Q: The target is peptide-methionine (R)-S-oxide reductase from Rosistilla, and the binder is a 78-residue miniprotein. All structures and changes in binding discussed here are computed predictions, not laboratory measurements.
Target sequence: MIVSKKRWRWAIGTATAAIGLWTVSLANLNTRADDGAGKSRNAAQADAADWGPNAPEYTPKTPRELRKTLTRMQYSVTQQADTERAFTGPYWDSKQDGIYTCVVCGLPLFDSSTKFKSGTGWPSYWKPIREGNVGTKTDWKMLYPRTEVHCKRCKAHLGHVFNDGPQPTGLRYCMNGASLNFRERSTLEDSNETAKPGE
Starting binder: MSDRLYDFAVNMFWHDHLDEIDAWRRENLGVDPDEMPEAEEIASDPELRARMLEIRRQILDAHRDGIEAEYRRLLAAQ

Predicted structure:
Amino acid sequence: MIVSKKRWRWAIGTATAAIGLWTVSLANLNTRADDGAGKSRNAAQADAADWGPNAPEYTPKTPRELRKTLTRMQYSVTQQADTERAFTGPYWDSKQDGIYTCVVCGLPLFDSSTKFKSGTGWPSYWKPIREGNVGTKTDWKMLYPRTEVHCKRCKAHLGHVFNDGPQPTGLRYCMNGASLNFRERSTLEDSNETAKPGE
Amino acid sequence: MSDRLYDFAVNMFWHDHLDEIDAWRRENLGVDPDEMPEAEEIASDPELRARMLEIRRQILDAHRDGIEAEYRRLLAAQ
């Protein structure tokens, strides 16, 4: 009884309707996220090169491709909107310095400088690396309104955002660690991944 | 603080016991969980919203012991 996929309800009720249509407005919550830090000049430039008006077109992966490249838990979380069990996934206790990316498409999602210990057993952040890199929608799956957070590019489910977070935003992005990969900041700077000179 | 941990205990319990919670809803409330309204529909209808919240309250009350056991496990792991 490993992973009993009692997720057919998710597929019936929610997932079947949500694919690709995403929409309600979301994209524009906190729009001023990308100007902050001097050290993030290189990260912001890498982010702009990877996702922005000049980013390459993204081709969605098929379910077959995703099953080949994702673990069962990563697939269940990102594609079926499942939630990993608290304290069992990656990153909830990590203090490493770097960038958290979408496990499906690699889009930068959170800078470790916004990570905080929420005491919940899931990695938590008080803002995304860029507001335009995450999308949101309201869901009622647990019979009360929650704000679902997903990768803006590939629509992978990431987790939920709450209003009980720390300053300055008051937000707590509570993410499934299985929806994320991590890149150490030192590897970004060592790659000499400078923005194009004409930026 | 502990409210966030309690909410996560609810989430974990719900996830791990989804079939049991769904069966309980059908048997005790006459509600088919597979006929969940769309979020926009719930948001635009105050009576439907109130009904969803009340069903939630009844579910949590009926499963309180299991939820509290999960919460105590999470507290002990702090």
Take F8H with A43E. In helix 1, the binder's Phe8 packs against the target's Thr120 and Trp122, while Ala43 in helix 2 has no steady contact. What does this pair do?

A: The pair is predicted to improve binding, so this variant becomes the best design so far. His8 still packs on Thr120 and Trp122 and adds a hydrogen bond to the target's Arg172. Glu43 now hydrogen-bonds to and packs on Trp140. The likely reason is the added polar contacts, but the pose also shifts, and the two mutations aren't separated.

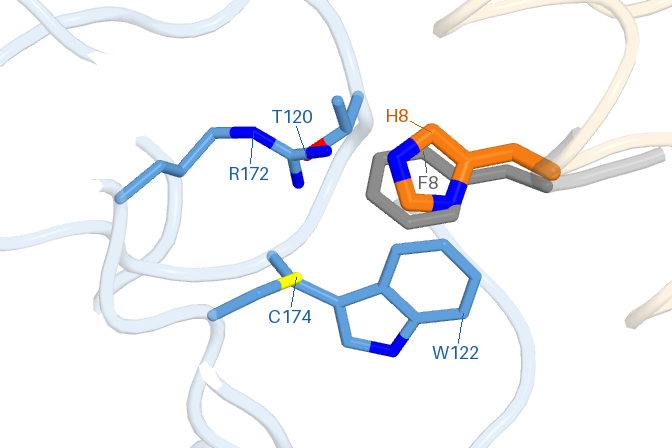
The F8H mutation beside target residues Thr120, Trp122, Arg172 and Cys174, with the old side chain in gray, the new one in orange and the target's residues in blue. These views use one predicted model apiece and draw its polar contacts as dashes; some don't hold up in repeat predictions, and the text doesn't count them.

Q: Now D16N with R56K, on that design. Asp16 in helix 1 forms a salt bridge with the target's Arg85. Arg56 in helix 3 uses its side chain to hydrogen-bond to the backbone of Met142, and packs on Leu143 and Tyr144.

A: Binding is predicted to be impaired, and the best design so far stays as it was. Asn16 still packs on Arg85 but, being neutral, can't form the salt bridge. Lys56 keeps its packing on Leu143 and Tyr144 without the hydrogen bond. Either loss could explain the result.

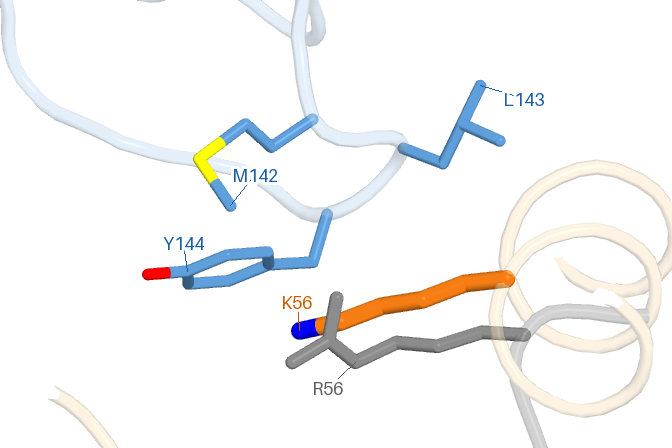
The R56K mutation beside target residues Met142, Leu143 and Tyr144.

Q: What about W14S with D16W? Trp14, also in helix 1, packs on the target's Met142 and Leu143, and Asp16 still pairs with Arg85.

A: This variant is predicted to impair binding by a large margin, and it isn't carried forward. Ser14 makes only faint contact with Met142, and Trp16 packs on Glu84 and Arg85 with no salt bridge. The design probably suffers from losing a broad aromatic surface at 14, a negative charge at 16, or both. The pose moves too, and Arg4 loses its hydrogen bond to the backbone of Asp164.

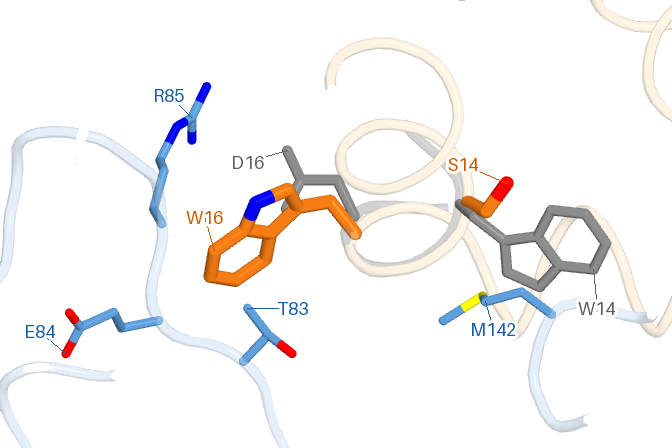
The W14S and D16W mutations beside target residues Thr83, Glu84, Arg85 and Met142, with the old binder laid onto the new pose.

Q: Consider H8G with M36L. His8 packs on Thr120 and Trp122 and hydrogen-bonds to Arg172; Met36, in a loop, packs on the target's Trp8 and Leu143.

A: Here the model predicts improved binding, and this variant replaces the best design so far. Gly8 has almost no contact left, just a light touch on Trp122. Leu36 packs on Trp8 and Trp140, and the shifted pose lets the binder's Leu5 pack on Thr120. Greasy contact with the two tryptophans may help, but the pair can't show which mutation matters. It does suggest that the histidine's contacts are dispensable in this setting.

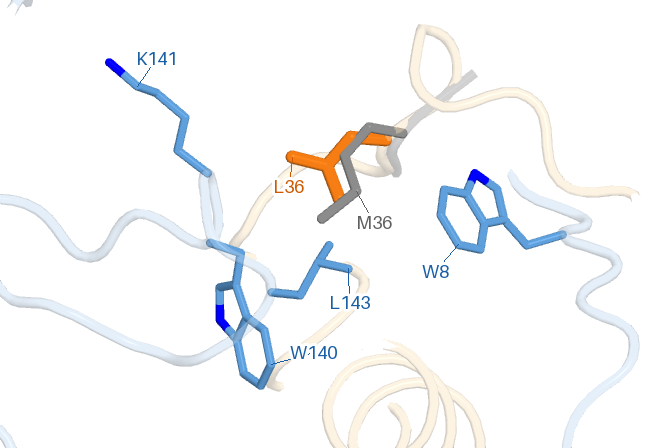
The M36L mutation beside target residues Trp8, Trp140, Lys141 and Leu143, with the old binder laid onto the new pose.

Q: Next, L29M with I55V. Leu29 in helix 1 has no steady target contact, and Ile55 in helix 3 packs on the target's Leu143.

A: Predicted binding is essentially unchanged, so the best design so far stands. Met29 still reaches nothing steadily, and Val55 keeps packing on Leu143. Both swaps exchange one nonpolar side chain for another, which probably explains the small effect. A hydrogen bond between the binder's His15 and the target's Asp82 disappears without a visible penalty.

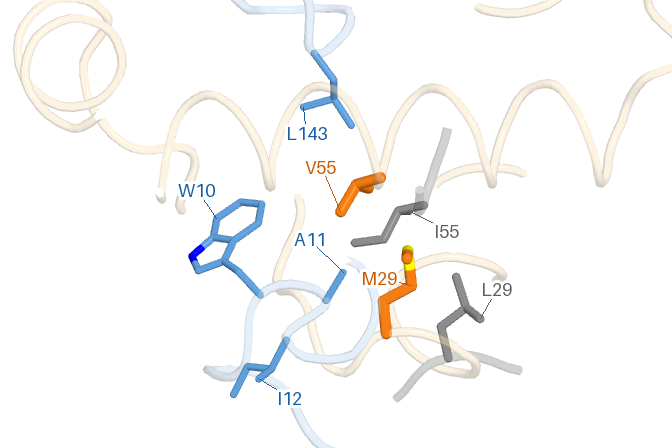
The L29M and I55V mutations beside target residues Trp10, Ala11, Ile12 and Leu143.

Q: And D32Q with R56K? Asp32, in a loop, has no steady contact, while Arg56 again holds the backbone of Met142 and packs on Leu143 and Tyr144.

A: It is predicted to impair binding, and the variant is dropped. Gln32 touches nothing steadily either. Lys56 again keeps the packing but loses the hydrogen bond, which is a plausible cause, now seen with two different partners. Leu5 also loses its packing on Thr120, so the case isn't closed.

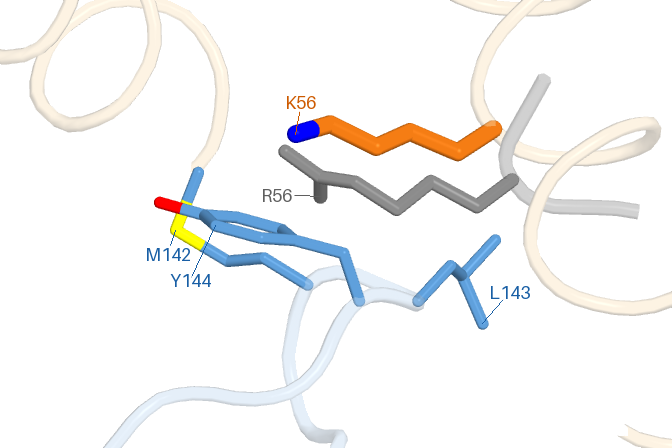
The R56K mutation beside target residues Met142, Leu143 and Tyr144.

Q: Try L36F with E54R. Leu36 packs on the target's Trp8 and Trp140; Glu54 in helix 3 has no steady contact.

A: The model sees no real change in binding, and the best design so far is kept. Phe36 holds both tryptophans and adds packing on Leu143, while Arg54 remains without a steady partner. The loop position seems to accept a larger nonpolar group, though the extra contact brings no predicted gain.

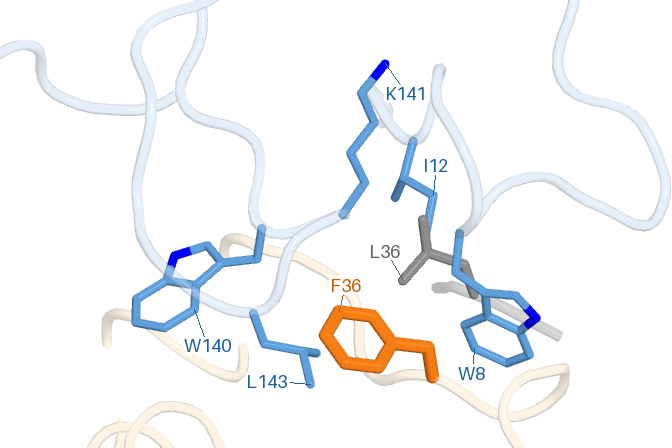
The L36F mutation beside target residues Trp8, Ile12, Trp140, Lys141 and Leu143.

Q: Then R4D with L53E. Arg4 in helix 1 forms a salt bridge with the target's Asp164, hydrogen-bonds to the backbone of Ser118 and Asp164, and packs on Thr120, Asp164 and Arg172, despite the like charge of Arg172. Leu53 in helix 3 packs on Trp140 and Tyr144.

A: Binding is predicted to be severely impaired, so nothing is carried forward. Asp4 gains a salt bridge with Arg172 but now sits near the like-charged Asp164. Glu53 only grazes Trp140, Leu143 and Pro145. Reversing the charge at 4 and placing a charge in a greasy spot at 53 are both likely to hurt; their shares can't be divided.

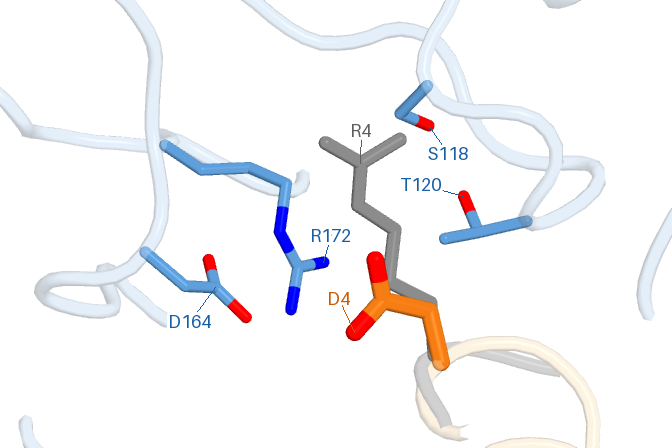
The R4D mutation beside target residues Ser118, Thr120, Asp164 and Arg172, with the old binder laid onto the new pose.

Q: How about M12F with E35Q? Met12 in helix 1 packs on the target's Thr83, Arg85 and Trp122. Glu35, in a loop, touches Trp8 only lightly.

A: The prediction is impaired binding, and the best design so far remains. Phe12 packs only on Arg85, and Gln35 has no steady contact. The bulkier, stiffer ring may fit less well than flexible methionine, although Arg4 also loses its packing on Asp164 as the pose shifts.

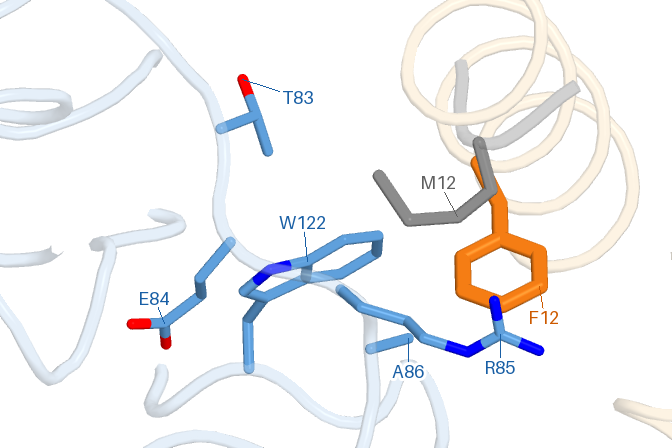
The M12F mutation beside target residues Thr83, Glu84, Arg85, Ala86 and Trp122.

Q: Now R49Q with A50G, both in helix 3. Arg49 packs on the target's Trp140, and Ala50 has no steady contact.

A: This variant is also predicted to impair binding, and it is set aside. Yet Gln49 still packs on Trp140, Gly50 still touches nothing steadily, and Met52 even gains packing on Leu143. The contacts don't explain the loss.

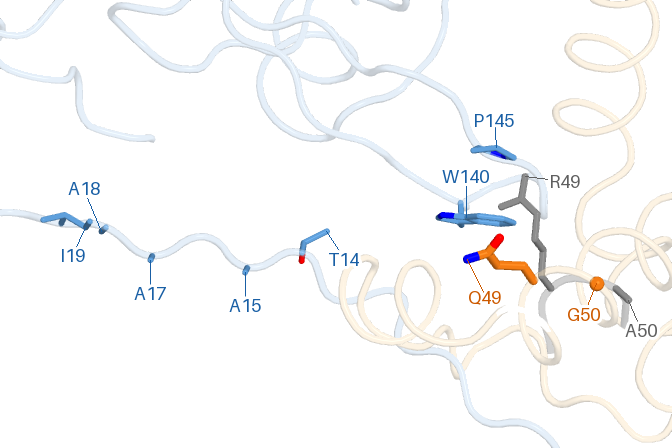
The R49Q and A50G mutations beside target residues Thr14, Ala15, Ala17, Ala18, Ile19, Trp140 and Pro145.

Q: P37Y with R56N comes next. Pro37, in a loop, lightly touches the target's Trp8; Arg56 makes its usual contacts with Met142, Leu143 and Tyr144.

A: No clear change in binding is predicted, and the best design so far stays in place. Tyr37 makes light contact with Lys6, Arg7 and Trp8. Unlike Lys56, Asn56 has a side-chain hydrogen bond to the target's backbone, now at Leu143, which may be why it fares better. Elsewhere the shift is a trade: the binder's Asp7 gains a salt bridge with Arg146, while Arg4 loses its hydrogen bond to Ser118.

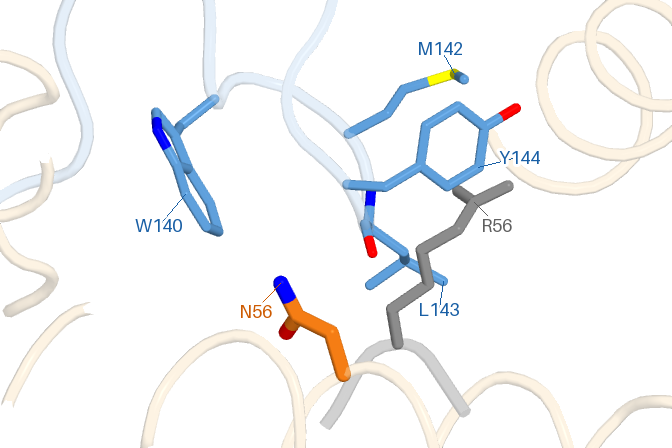
The R56N mutation beside target residues Trp140, Met142, Leu143 and Tyr144.

Q: What of R4D with I42D? Arg4 has the contacts already described, including the salt bridge with Asp164, and Ile42 in helix 2 packs on Trp140.

A: A large impairment of binding is predicted, and the variant is rejected. The model gives no trustworthy pose, so the new contacts can't be read. Replacing a positive and a nonpolar side chain with negative ones plausibly disrupts both sites, and R4D has now done badly with two different partners.

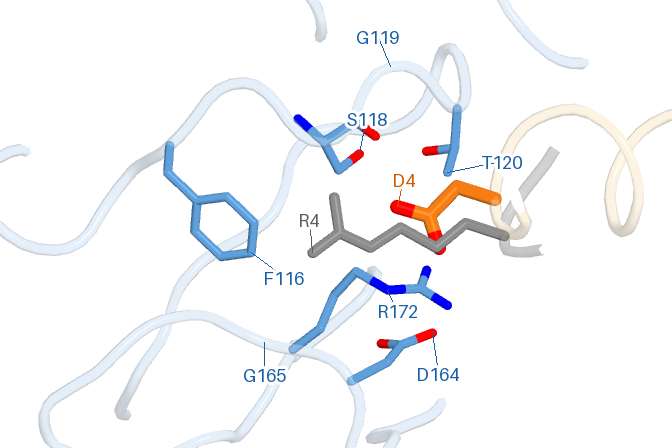
The R4D mutation beside target residues Phe116, Ser118, Gly119, Thr120, Asp164, Gly165 and Arg172, with the variant laid onto the earlier design's pose.

Q: L36R with I42L: Leu36 packs on Trp8 and Trp140, and Ile42 packs on Trp140.

A: Predicted binding holds level, and the best design so far doesn't change. Arg36 makes only light contact with Trp8, Trp140 and Lys141, while Leu42 preserves the nonpolar packing on Trp140. Glu43 loses its contacts with Trp140, yet no net cost appears. The contacts alone don't show what compensates.

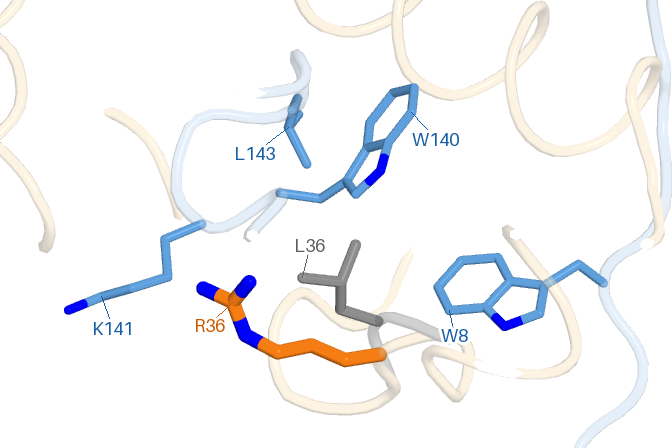
The L36R mutation beside target residues Trp8, Trp140, Lys141 and Leu143.

Q: And R25V with R51I? Arg25 in helix 1 packs on the target's Leu143, and Arg51 in helix 3 has no steady contact.

A: Binding is predicted to be badly impaired, so the variant goes no further. Again there is no reliable pose to read. Two positive charges are lost together, but the contacts can't say why that would matter so much, or which loss dominates.

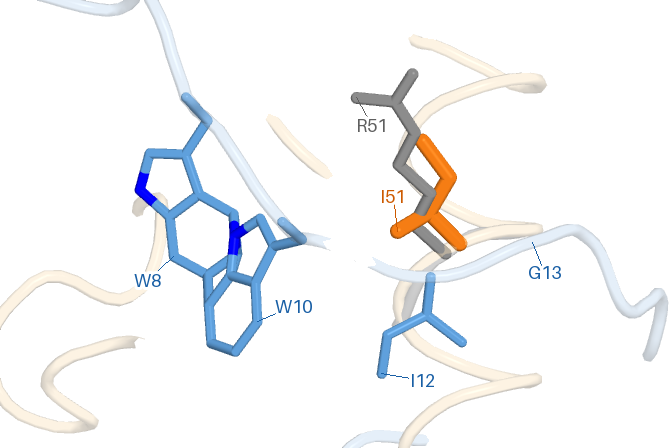
The R51I mutation beside target residues Trp8, Trp10, Ile12 and Gly13, with the variant laid onto the earlier design's pose.

Q: Consider M1T with L5Q. Met1, at the start of the chain, packs on the target's Ser118 and Gly119; Leu5 in helix 1 packs on Thr120.

A: The pair is predicted to leave binding about where it was, and the best design so far is retained. Thr1 only brushes Ser118, but Gln5 packs on Gly119 and its side chain hydrogen-bonds to that residue's backbone. The new polar contact may offset the lost nonpolar ones.

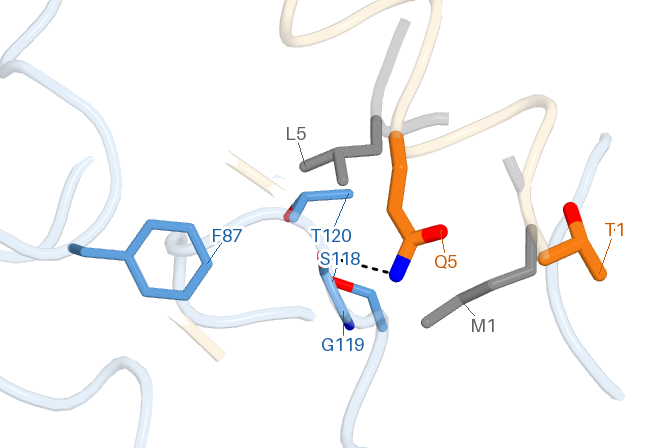
The M1T and L5Q mutations beside target residues Phe87, Ser118, Gly119 and Thr120.

Q: Next is M12L with R49K. Met12 packs on Thr83, Arg85 and Trp122, and Arg49 packs on Trp140.

A: Impaired binding is predicted, and the best design so far survives. Leu12 keeps Trp122 and gains Ala86 but loses Thr83 and Arg85, perhaps because it is shorter than methionine. Lys49 still packs on Trp140. Farther away, Glu70 loses its salt bridge with Arg85, so position 12 can't take all the blame.

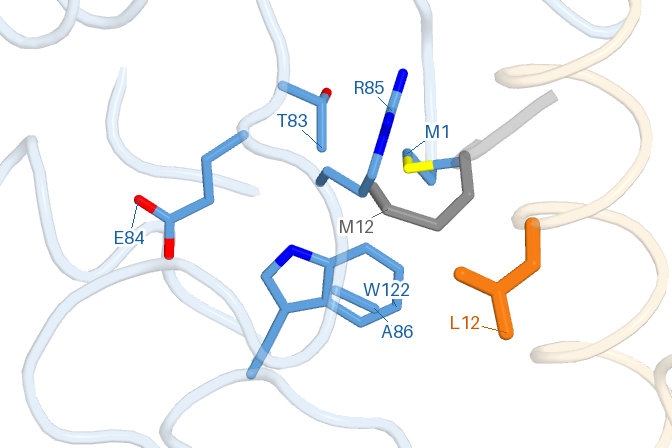
The M12L mutation beside target residues Met1, Thr83, Glu84, Arg85, Ala86 and Trp122.

Q: E43L with L53Y: Glu43 hydrogen-bonds to and packs on Trp140, and Leu53 packs on Trp140 and Tyr144.

A: Binding is predicted to be impaired, and the variant isn't kept. Leu43 packs on the target's Leu26 and Trp140 but can't hydrogen-bond through its nonpolar side chain. Tyr53 packs on Ile19 and Tyr144, giving up Trp140. Weaker engagement of Trp140 is a reasonable suspect, with no way to say which mutation is responsible.

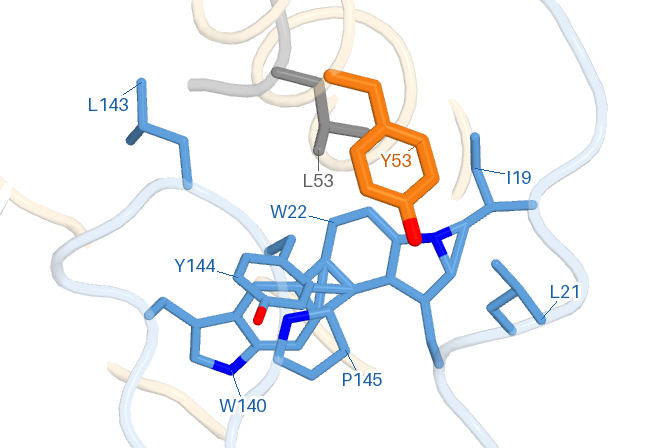
The L53Y mutation beside target residues Ile19, Leu21, Trp22, Trp140, Leu143, Tyr144 and Pro145.

Q: Which design is the overall best?

A: It is the one carrying F8G, M36L and A43E relative to the start, reached through F8H with A43E and then H8G with M36L. Its predicted gain over the starting binder is large.
Final binder: MSDRLYDGAVNMFWHDHLDEIDAWRRENLGVDPDELPEAEEIESDPELRARMLEIRRQILDAHRDGIEAEYRRLLAAQ

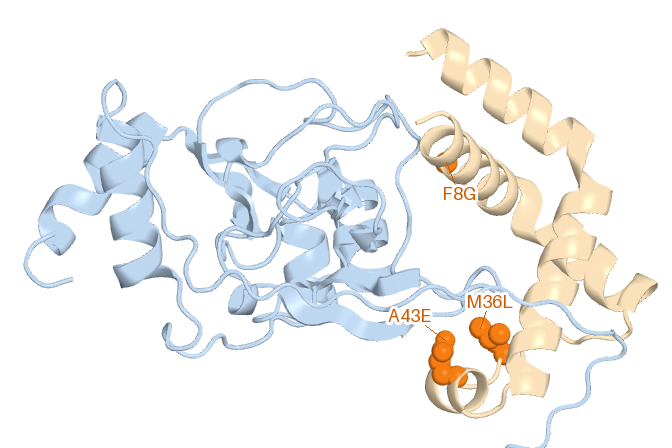
The whole final complex, with the target in pale blue, the binder in pale orange and the side chains that differ from the start as orange spheres.

Q: So what does this target want from a binder?

A: The predictions favor a positive side chain at 4, where arginine meets Asp164 and nearby backbone; aspartate there does very badly with either partner. They favor methionine at 12, since both phenylalanine and leucine come with losses. Trp14 and Asp16 look valuable against Met142, Leu143 and Arg85, though they were never tested alone.

Around Trp140, Leu143 and Tyr144, position 53 seems to want a compact nonpolar group, and 42 accepts isoleucine or leucine. Position 56 needs a side chain that can hydrogen-bond to the target's backbone: arginine does, asparagine appears to suffice, and lysine falls short twice. Arg49 and Arg25 are best left alone, for reasons the contacts leave unclear. Glu43 arrives with a gain, but its contacts can vanish without a predicted cost.

Some places are forgiving. Position 8 can be as small as glycine, 36 tolerates leucine, phenylalanine or even arginine, and 55 takes isoleucine or valine. The main things to avoid are negative charge at 4 and probably at 42 or 53, and loss of the broad nonpolar surface at 14. Because every variant paired two mutations, these remain leanings rather than proofs.